# Editing an antibody Fv against a cytochrome c biogenesis protein

The starting design is an antibody Fv that sits across two helices, a loop and neighbouring strands of a cytochrome c biogenesis protein from Bacillaceae.

Target: MEFEFVKVEVLLPEEYIVELRNQLNDIGVLTVGDYDNVVSYSVVKGYWRPLEEANPFNGSKGEISFGTECKMEFKCLMSNIAEVKGLIKRVHPYEEPVINVLPMLS

Starting design: VH: QVQLVQSGAEVKKPGSSVKVSCKASGYTANLKFIHWVRQAPGQGLEWIGVINAEIDKTAYNQKFKGRATITADKSTSTAYMELSSLRSEDTAVYYCARFYQPGGPFGPLMSVWGQGTLVTVSS VL: QIQLTQSPSSLSASVGDRVTITCSASSSVSSIYWYQQKPGKAPKAWIYKTSNLASGVPSRFSGSGSGTDYTLTISSLQPEDFATYYCQQRGLFSWTFGGGTKVEIK

This is the structural model for those sequences.
Amino acid sequence: MEFEFVKVEVLLPEEYIVELRNQLNDIGVLTVGDYDNVVSYSVVKGYWRPLEEANPFNGSKGEISFGTECKMEFKCLMSNIAEVKGLIKRVHPYEEPVINVLPMLS
Amino acid sequence: QVQLVQSGAEVKKPGSSVKVSCKASGYTANLKFIHWVRQAPGQGLEWIGVINAEIDKTAYNQKFKGRATITADKSTSTAYMELSSLRSEDTAVYYCARFYQPGGPFGPLMSVWGQGTLVTVSS
Amino acid sequence: QIQLTQSPSSLSASVGDRVTITCSASSSVSSIYWYQQKPGKAPKAWIYKTSNLASGVPSRFSGSGSGTDYTLTISSLQPEDFATYYCQQRGLFSWTFGGGTKVEIK
């Protein structure tokens, strides 16, 4: 079974959502039917803990942290995934942003 | 492991210009969101502006618009802040800073700061 | 543009005292960041996303708040906590700092 479309989910601070939407729309990937700029987002809560090998920023195993982030979601063609991921990385304030790409049945 | 190294101290006369450099090195040397902040002696932190050279975007604190120009050279991983028409009130330590985030689903958005550049404006 | 008001502008306290610093925003923000700065040094990230301690920050520090009102608390002041603390809000392509709170040890 081949999928034509994917759902992309990106975690980012709320203040960056409009700029990312604009950049994605400019390359033509946010069109759904007769509408463009088609995205939605929600505020999500989460936990994480850096491990000792994680990076020089913590230096050691961290503690469980808690926080909120926005989850921005949109549909795009599967053929656009590489270009979409590259653009997200350039616009996103994080060096290694969380980007999930999920195939869609419909 | 991300480091920002700034140019050395400068002494300038009123009415002249100064251009401070900020070289990014280490794990990621890209010029994504390099902020400029200054601190006059005994005073607080004052944001000047930002560049994201990866998408050719700049923004300025309105107080400095028209006098501050932030640019970047991606080939040397160096950002620049130029301040023109200097006055004695522009005497300050000028910092560059950037984001660094080690990853994870909700990772911290930490800031990494350069060592600062003292600019002294005196007649 | 968001404005941040820190209180107090300075304080003097004894080792072991509980210290609370406030940061009030002119309108609602999603989170506040805190920095510690010692004389002659660049600011250091101290608390991110309101309540998460940066690596190496002692557990006597905590952050809390929502909407327009945020706090940094030191539960038992230590001599090494002498510094100026700044709050920060981050917007789209902008940073705003509070005026700072200088903490002096008696």

All structures and binding outcomes here are computed predictions, not measurements. Binder residues carry H: or L: for the heavy or light chain, target residues have no prefix, and numbering is sequential along each chain.

H:Lys32 hydrogen-bonds to the backbone of Lys89, His92 and Tyr94, where a helix runs into a loop, while H:Asn30 and H:Arg98 engage Glu95. CDR-H3 spreads over Trp48, Phe57, Pro93 and Tyr94, and H:Lys57 and CDR-L3 meet Glu19. Each design is built on the best so far, the template.

1. Asparagine goes in place of H:Tyr27, which hydrogen-bonds to Glu96, phenylalanine in place of H:Ile55, against Arg90, and isoleucine in place of L:Phe93, against Glu19. What these edits do to predicted binding is weaken it greatly. No reliable pose emerges, so contacts cannot tell us why.

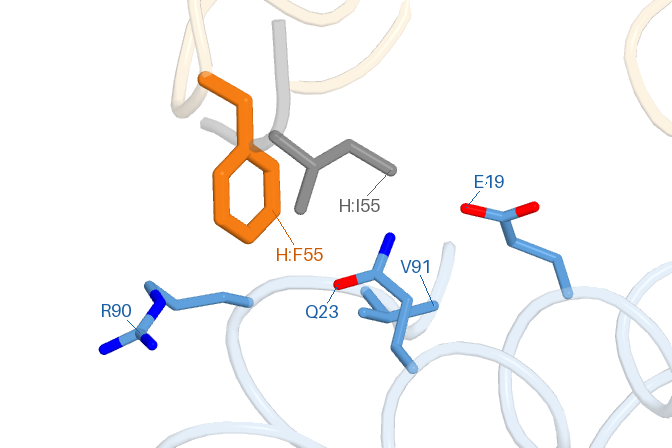
Phenylalanine (new, orange) in place of H:Ile55 (old, gray), with the target's Gln23, Arg90 and Val91 in blue. Dashes in these pictures mark polar contacts in a single prediction; the description keeps to bonds found in a majority of the models.

2. Lysine goes in place of H:Thr28, which touches Glu95, and tryptophan in place of H:Phe33, which lies against Tyr16 and Pro93. The pair is predicted to benefit binding and enters the template. H:Lys28 forms a salt bridge with Glu96, which loses its bond to H:Tyr27, and H:Trp33 keeps Tyr16 while hydrogen-bonding to the Val91 backbone. Either could help: lysine complements an acidic loop, and indole offers a donor that phenylalanine lacks.

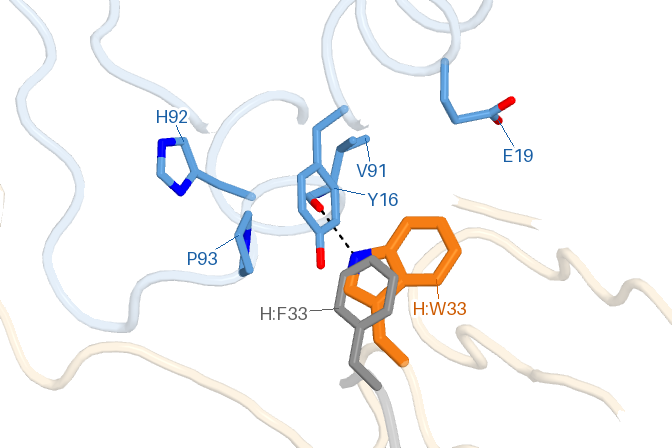
Tryptophan in place of H:Phe33, with Tyr16, Val91 and Pro93.

3. Phenylalanine goes in place of H:Trp33, the partner of Tyr16 and Val91, valine in place of H:Met110, on Phe57, and isoleucine in place of L:Leu92, on Glu15, Tyr16 and Glu19. The computed outcome is a steep decline. Valine still reaches Phe57, but the Val91 hydrogen bond disappears and L:Ile92 holds only Glu19, plausibly loosening the grip on both helices.

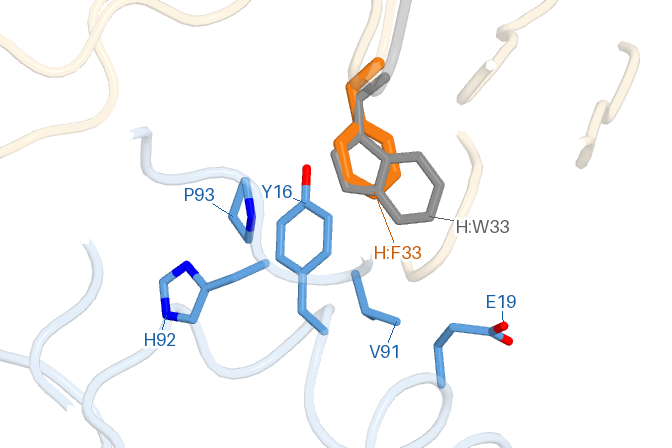
Phenylalanine in place of H:Trp33, with Tyr16, Val91 and Pro93.

4. With phenylalanine in place of H:Trp33, on Tyr16 and Val91, and tyrosine in place of L:Phe93, on Glu19, the Fv is expected to bind worse. Tyrosine adds a hydrogen bond to Glu19, though H:Lys57 stops leaning on that residue. The new bond apparently cannot make up for losses that include the bond to Val91.

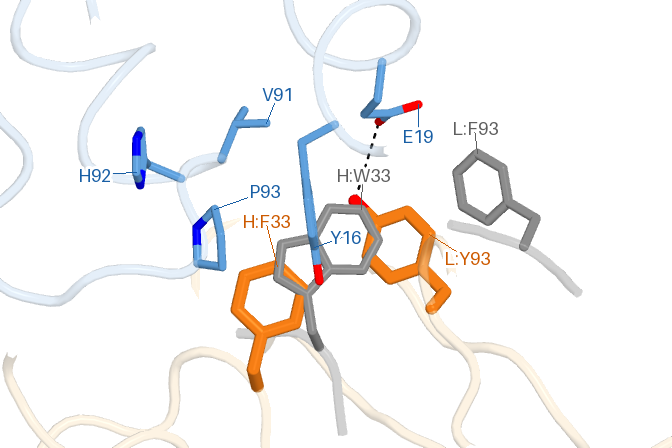
Phenylalanine in place of H:Trp33 and tyrosine in place of L:Phe93, with Tyr16, Glu19 and Val91.

5. Alanine goes in place of H:Tyr100, now without a steady contact, phenylalanine in place of H:Pro105, on Trp48, and histidine in place of L:Arg90, which grazes Glu15. These edits leave predicted binding about as it is, and the template stands. H:Phe105 covers Trp48 and Val98, a gain perhaps offset by L:Lys49 losing its salt bridge to Glu69.

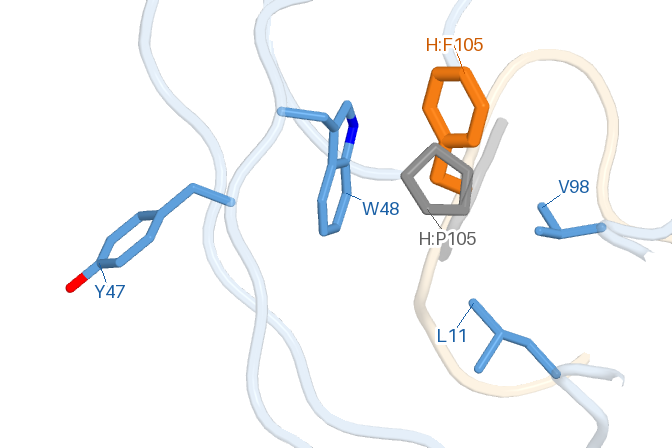
Phenylalanine in place of H:Pro105, with Trp48 and Val98.

6. Serines go in place of H:Lys32, bonded to the Lys89, His92 and Tyr94 backbone, and H:Ile55, against Gln23, Arg90 and Val91, with lysine in place of L:Arg90, near Glu15. The set is predicted to be highly detrimental. The Fv cannot be placed with confidence, though serine is presumably too short to do either heavy-chain job.

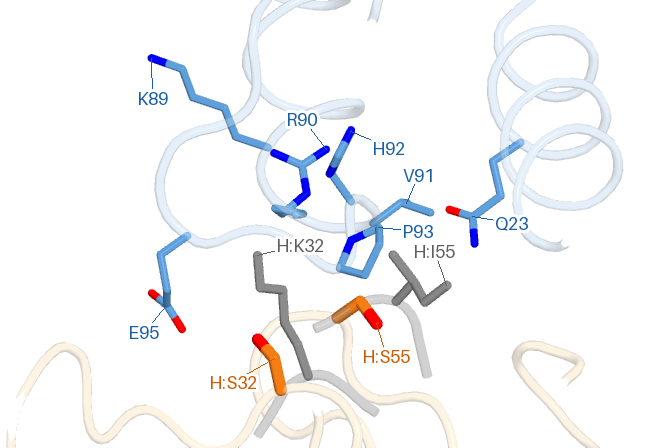
Serines in place of H:Lys32 and H:Ile55, with Gln23, Lys89, Arg90 and His92.

7. Phenylalanine goes in place of H:Trp33, on Tyr16 and Val91, and aspartates in place of H:Ser111 and L:Ser94, neither in steady contact. The modelled outcome is a large decline. The aspartates find no target partner, the Val91 hydrogen bond goes, and H:Pro105 leaves Trp48. Losing the indole probably matters, although the added charges may act indirectly.

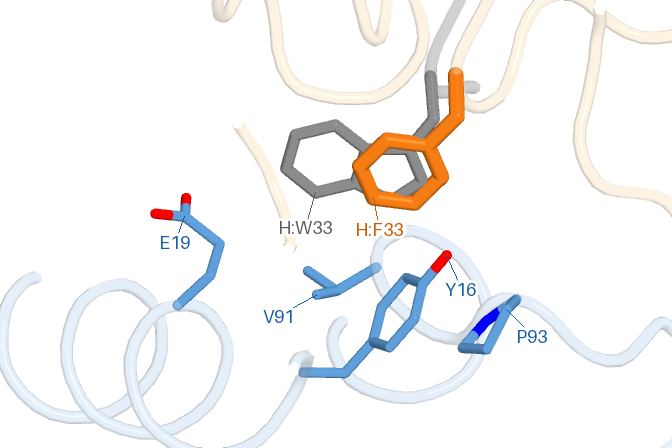
Phenylalanine in place of H:Trp33, with Tyr16, Glu19 and Val91.

8. Phenylalanine goes in place of H:Lys32, bonded to the helix end, methionine in place of H:Gln101, on Tyr94 and Glu95, and valine in place of H:Met110, on Phe57. So edited, the Fv is expected to bind far worse. H:Phe32 lies along Pro93, Tyr94 and Glu95, H:Met101 keeps only Tyr94, and H:Trp33 loses its hold on Tyr16 and Val91. A ring that cannot donate hydrogen bonds seems a poor match for this backbone.

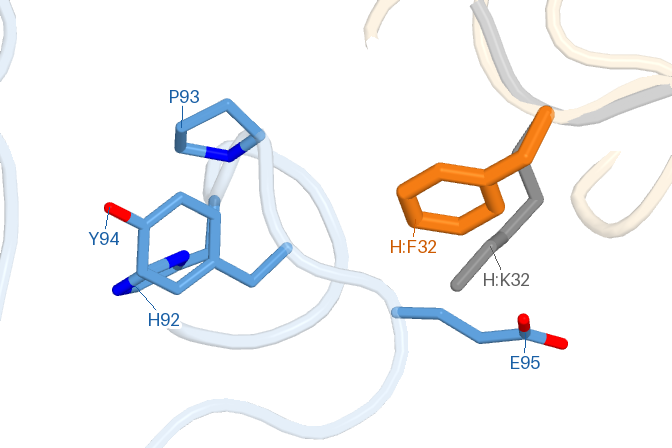
Phenylalanine in place of H:Lys32, with His92 through Glu95 and the old binder overlaid on the new pose.

9. Serine goes in place of H:Gly104, which brushes Glu96 and Val98, glycine in place of H:Pro108, which brushes Asn58, and valine in place of H:Met110, on Phe57. What this does to predicted binding is strengthen it, and all three edits are kept. H:Ser104 meets Trp48, valine retains Phe57, and the backbones of H:Gly108 and H:Leu109 hydrogen-bond to Tyr94. Removing proline frees an amide and may let the loop settle, though its share is not isolated.

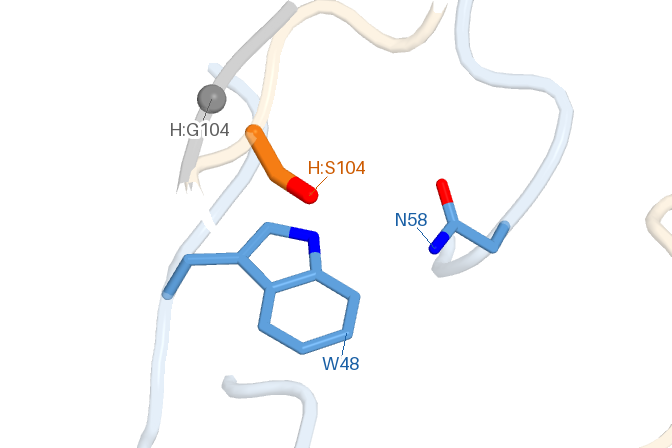
Serine in place of H:Gly104, with Trp48 and Asn58.

10. Tyrosines go in place of H:Trp33, on Tyr16, Val91 and Pro93, and L:Phe93, on Glu19, with asparagine in place of L:Ser55, bonded to the Pro56 and Phe57 backbone. Relative to the template, this is predicted to be detrimental. H:Tyr33 preserves the Val91 hydrogen bond, but L:Asn55 drops Pro56 and some CDR-H3 packing goes. Either the indole's shape matters too, or the light-chain edits carry the cost.

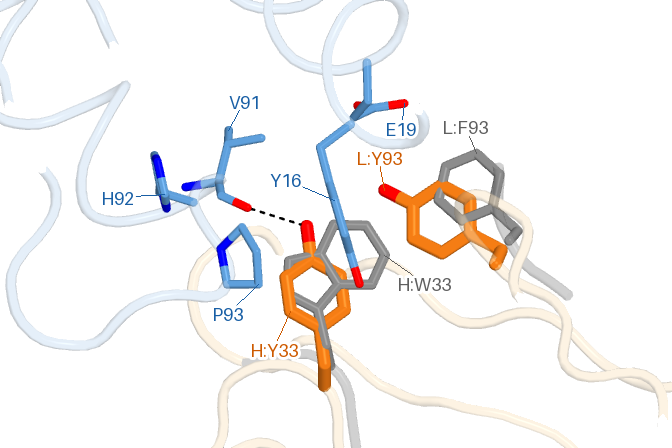
Tyrosines in place of H:Trp33 and L:Phe93, with Tyr16, Glu19 and Val91.

11. Serine goes in place of H:Asn30, bonded to Glu95, and tyrosine in place of H:Phe99, against Pro93. The computed outcome is essentially no change, and neither is kept. Serine still bonds to Glu95, and tyrosine retains Pro93 while adding a hydrogen bond to Tyr16. That bond may only repay the cost of taking a hydroxyl out of water.

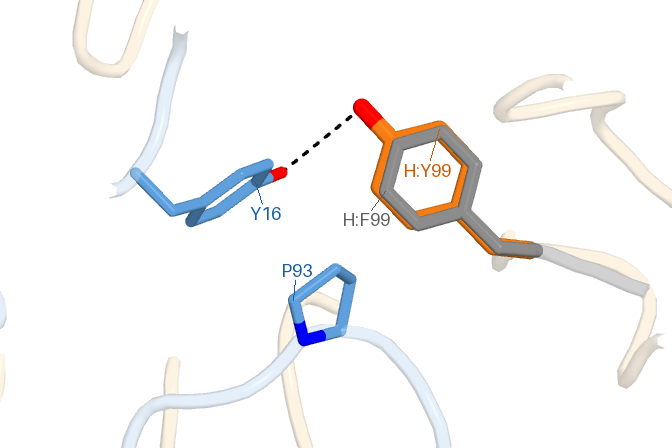
Tyrosine in place of H:Phe99, with Tyr16 and Pro93.

12. Proline goes in place of H:Lys32, which holds the helix end and now pairs with Glu95, and serine in place of H:Gly108, bonded to Tyr94. With these edits the Fv is expected to bind far worse. Serine keeps the Tyr94 bond, whereas proline only skims Arg90 and His92, and H:Asn30 releases Glu95. The dismantled lysine network is the likelier cause.

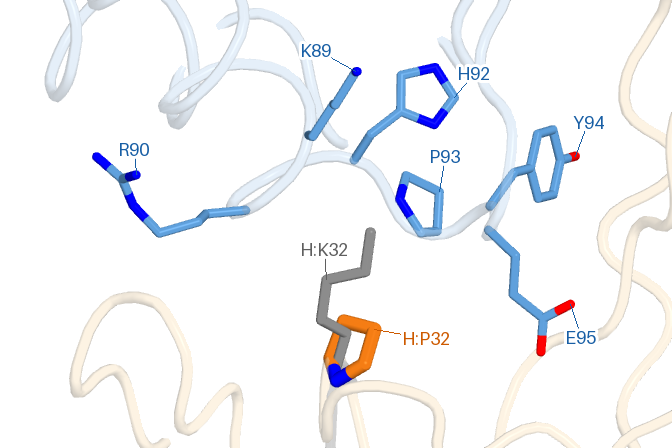
Proline in place of H:Lys32, with Lys89, His92, Tyr94 and Glu95.

13. Tyrosine goes in place of H:Phe99, on Pro93, aspartate in place of H:Ser111 and valine in place of L:Trp95, the latter two lacking steady contacts. Together they strengthen predicted binding and join the template. Tyrosine only grazes Tyr16 and Pro93, and the others stay clear, so direct contacts do not explain the gain. A subtle reseating might: H:Trp33 reaches Glu19, H:Ile55 reaches Gln23, and H:Gln101 makes a backbone bond with Pro93.

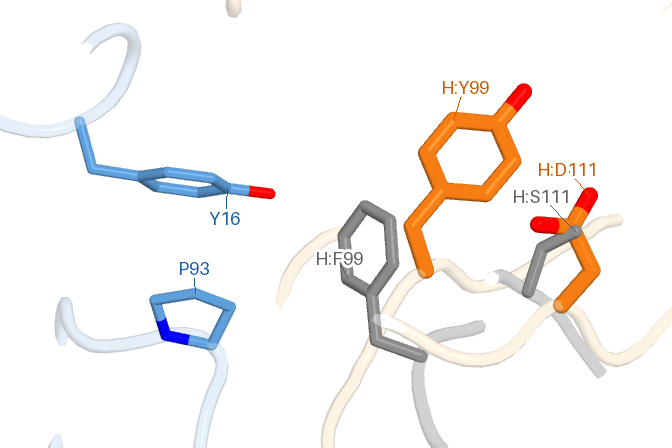
Tyrosine in place of H:Phe99 and aspartate in place of H:Ser111, with Tyr16 and Pro93.

14. Phenylalanines go in place of H:Trp33, on Tyr16, Glu19 and Val91, and L:Leu92, on Tyr16 and Glu19, with valine in place of H:Ile55, on Gln23, Arg90 and Val91. The combination is modelled as strongly detrimental. L:Phe92 keeps its partners, but H:Phe33 retains only Tyr16 and H:Val55 only Arg90. Both smaller side chains let go of Val91, which may account for the drop.

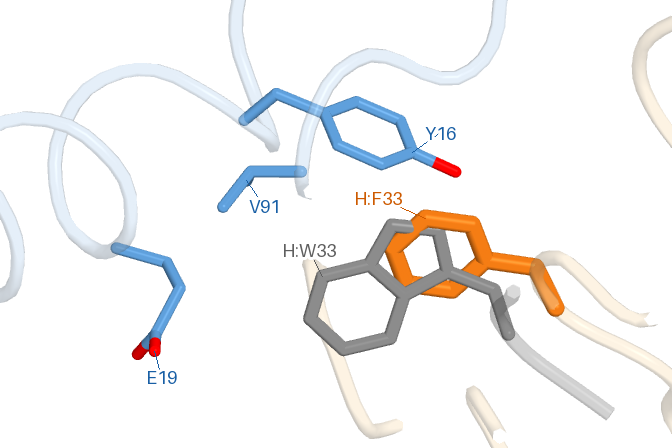
Phenylalanine in place of H:Trp33, with Tyr16, Glu19 and Val91.

15. Phenylalanine goes in place of H:Trp33, on Tyr16, Glu19 and Val91, glycine in place of H:Ser104, now grazing Tyr94 and Glu96, and proline in place of H:Gly108, bonded to Tyr94. The predicted outcome is a sharp decline. The pose shifts, and the edited positions lose their bonds to Val91 and Tyr94, suggesting that these help hold the Fv in register.

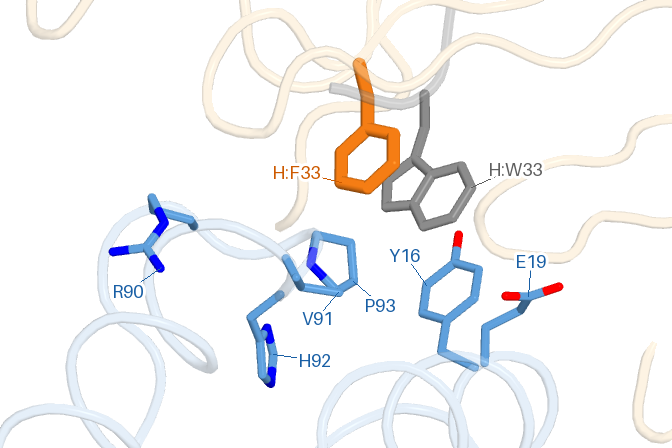
Phenylalanine in place of H:Trp33, with Tyr16, Val91 and Pro93.

16. Arginine goes in place of H:Asn30 and proline in place of H:Arg98, both partners of Glu95, with aspartate in place of L:Lys49, bonded to the Thr68 backbone. This Fv is expected to bind far worse. None of the replacements keeps those bonds, and H:Lys32 also loses its salt bridge to Glu95. Stripping that carboxylate of partners is probably costly, and proline may distort the base of CDR-H3.

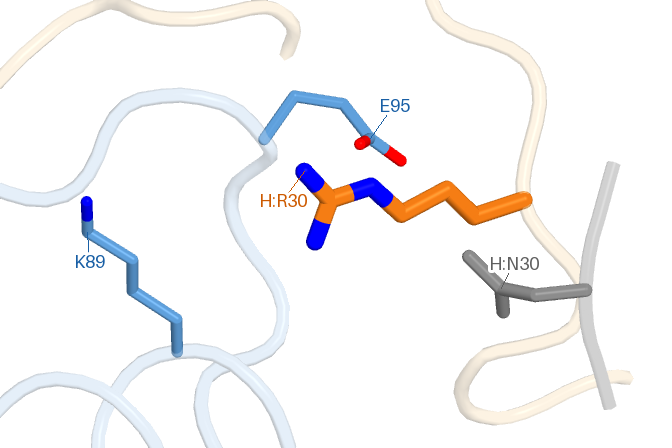
Arginine in place of H:Asn30, with Lys89 and Glu95.

17. Leucines go in place of H:Tyr99, grazing Tyr16 and Pro93, and L:Phe93, on Glu19, with alanine in place of H:Gly107, grazing Trp48, Asn58 and Tyr94. The effect on modelled binding is to weaken it. Alanine meets Trp48 and bonds through its backbone to Asn58, but H:Gly108 loses its Tyr94 bond and L:Leu93 hardly reaches Glu19. The new contacts seem worth less than the old.

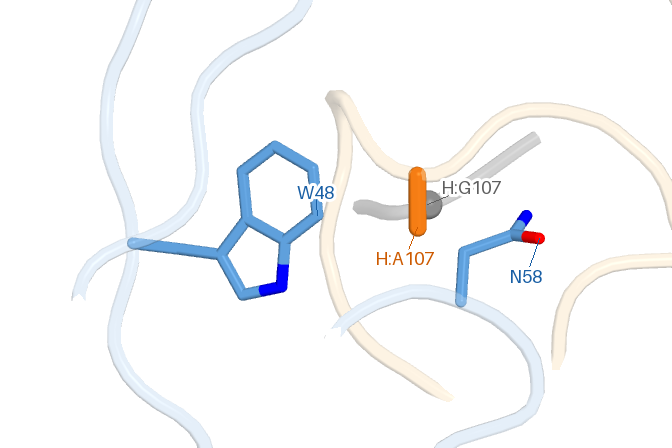
Alanine in place of H:Gly107, with Trp48 and Asn58.

18. Serine goes in place of H:Glu54, against Arg90, arginine in place of H:Gly103, brushing Glu96, and isoleucine in place of H:Pro105, brushing Glu69, Tyr94, Glu96 and Val98. The edits are predicted to be detrimental. Serine still touches Arg90, arginine forms no salt bridge, and isoleucine makes only glancing contacts. Removing an acid beside Arg90, or reshaping the loop so that H:Leu109 leaves Pro13, could be responsible.

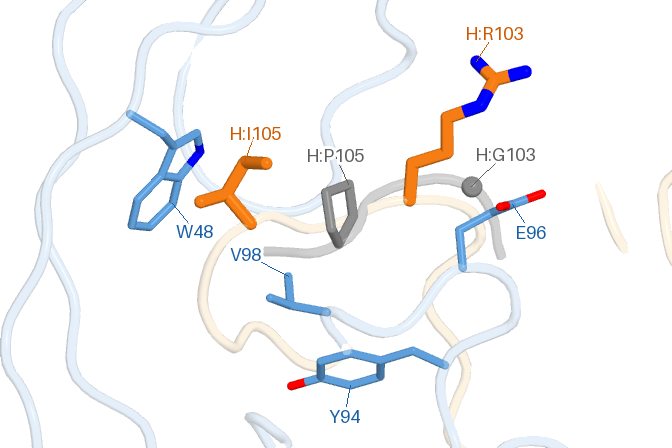
Isoleucine in place of H:Pro105 and arginine in place of H:Gly103, with Trp48, Glu96 and Val98.

The best overall is design 13, which also carries the edits of designs 2 and 9. Its interface is modelled with confidence, and it is predicted to bind far better than the start.

Final design: VH: QVQLVQSGAEVKKPGSSVKVSCKASGYKANLKWIHWVRQAPGQGLEWIGVINAEIDKTAYNQKFKGRATITADKSTSTAYMELSSLRSEDTAVYYCARYYQPGSPFGGLVDVWGQGTLVTVSS VL: QIQLTQSPSSLSASVGDRVTITCSASSSVSSIYWYQQKPGKAPKAWIYKTSNLASGVPSRFSGSGSGTDYTLTISSLQPEDFATYYCQQRGLFSVTFGGGTKVEIK

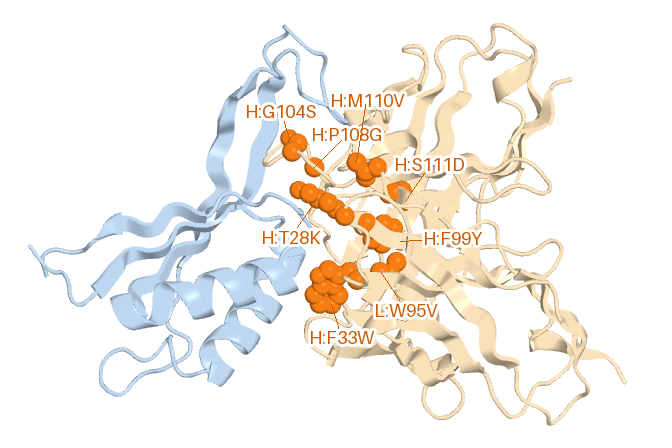
The final complex, with the target pale blue, the binder pale orange and side chains that differ from the start as orange spheres.

The predictions favor a binder that grips the stretch from Lys89 to Glu96, although no edit is tested alone. Its backbone appears to want hydrogen-bond donors, notably lysine at H:32 and tryptophan at H:33, with isoleucine at H:55 covering Arg90 and Val91. Its acidic end suits H:Lys28, H:Arg98 and a small polar residue at H:30. In CDR-H3, glycine at H:108 offers backbone to Tyr94, while hydrophobic residues at H:106, H:109 and H:110 cover Trp48, Pro93 and Phe57. L:Leu92 and L:Phe93 complete the packing at Glu19.

The predictions argue against replacing H:Lys32 or H:Trp33, depriving Glu95 of partners, or trading established backbone hydrogen bonds for extra bulk.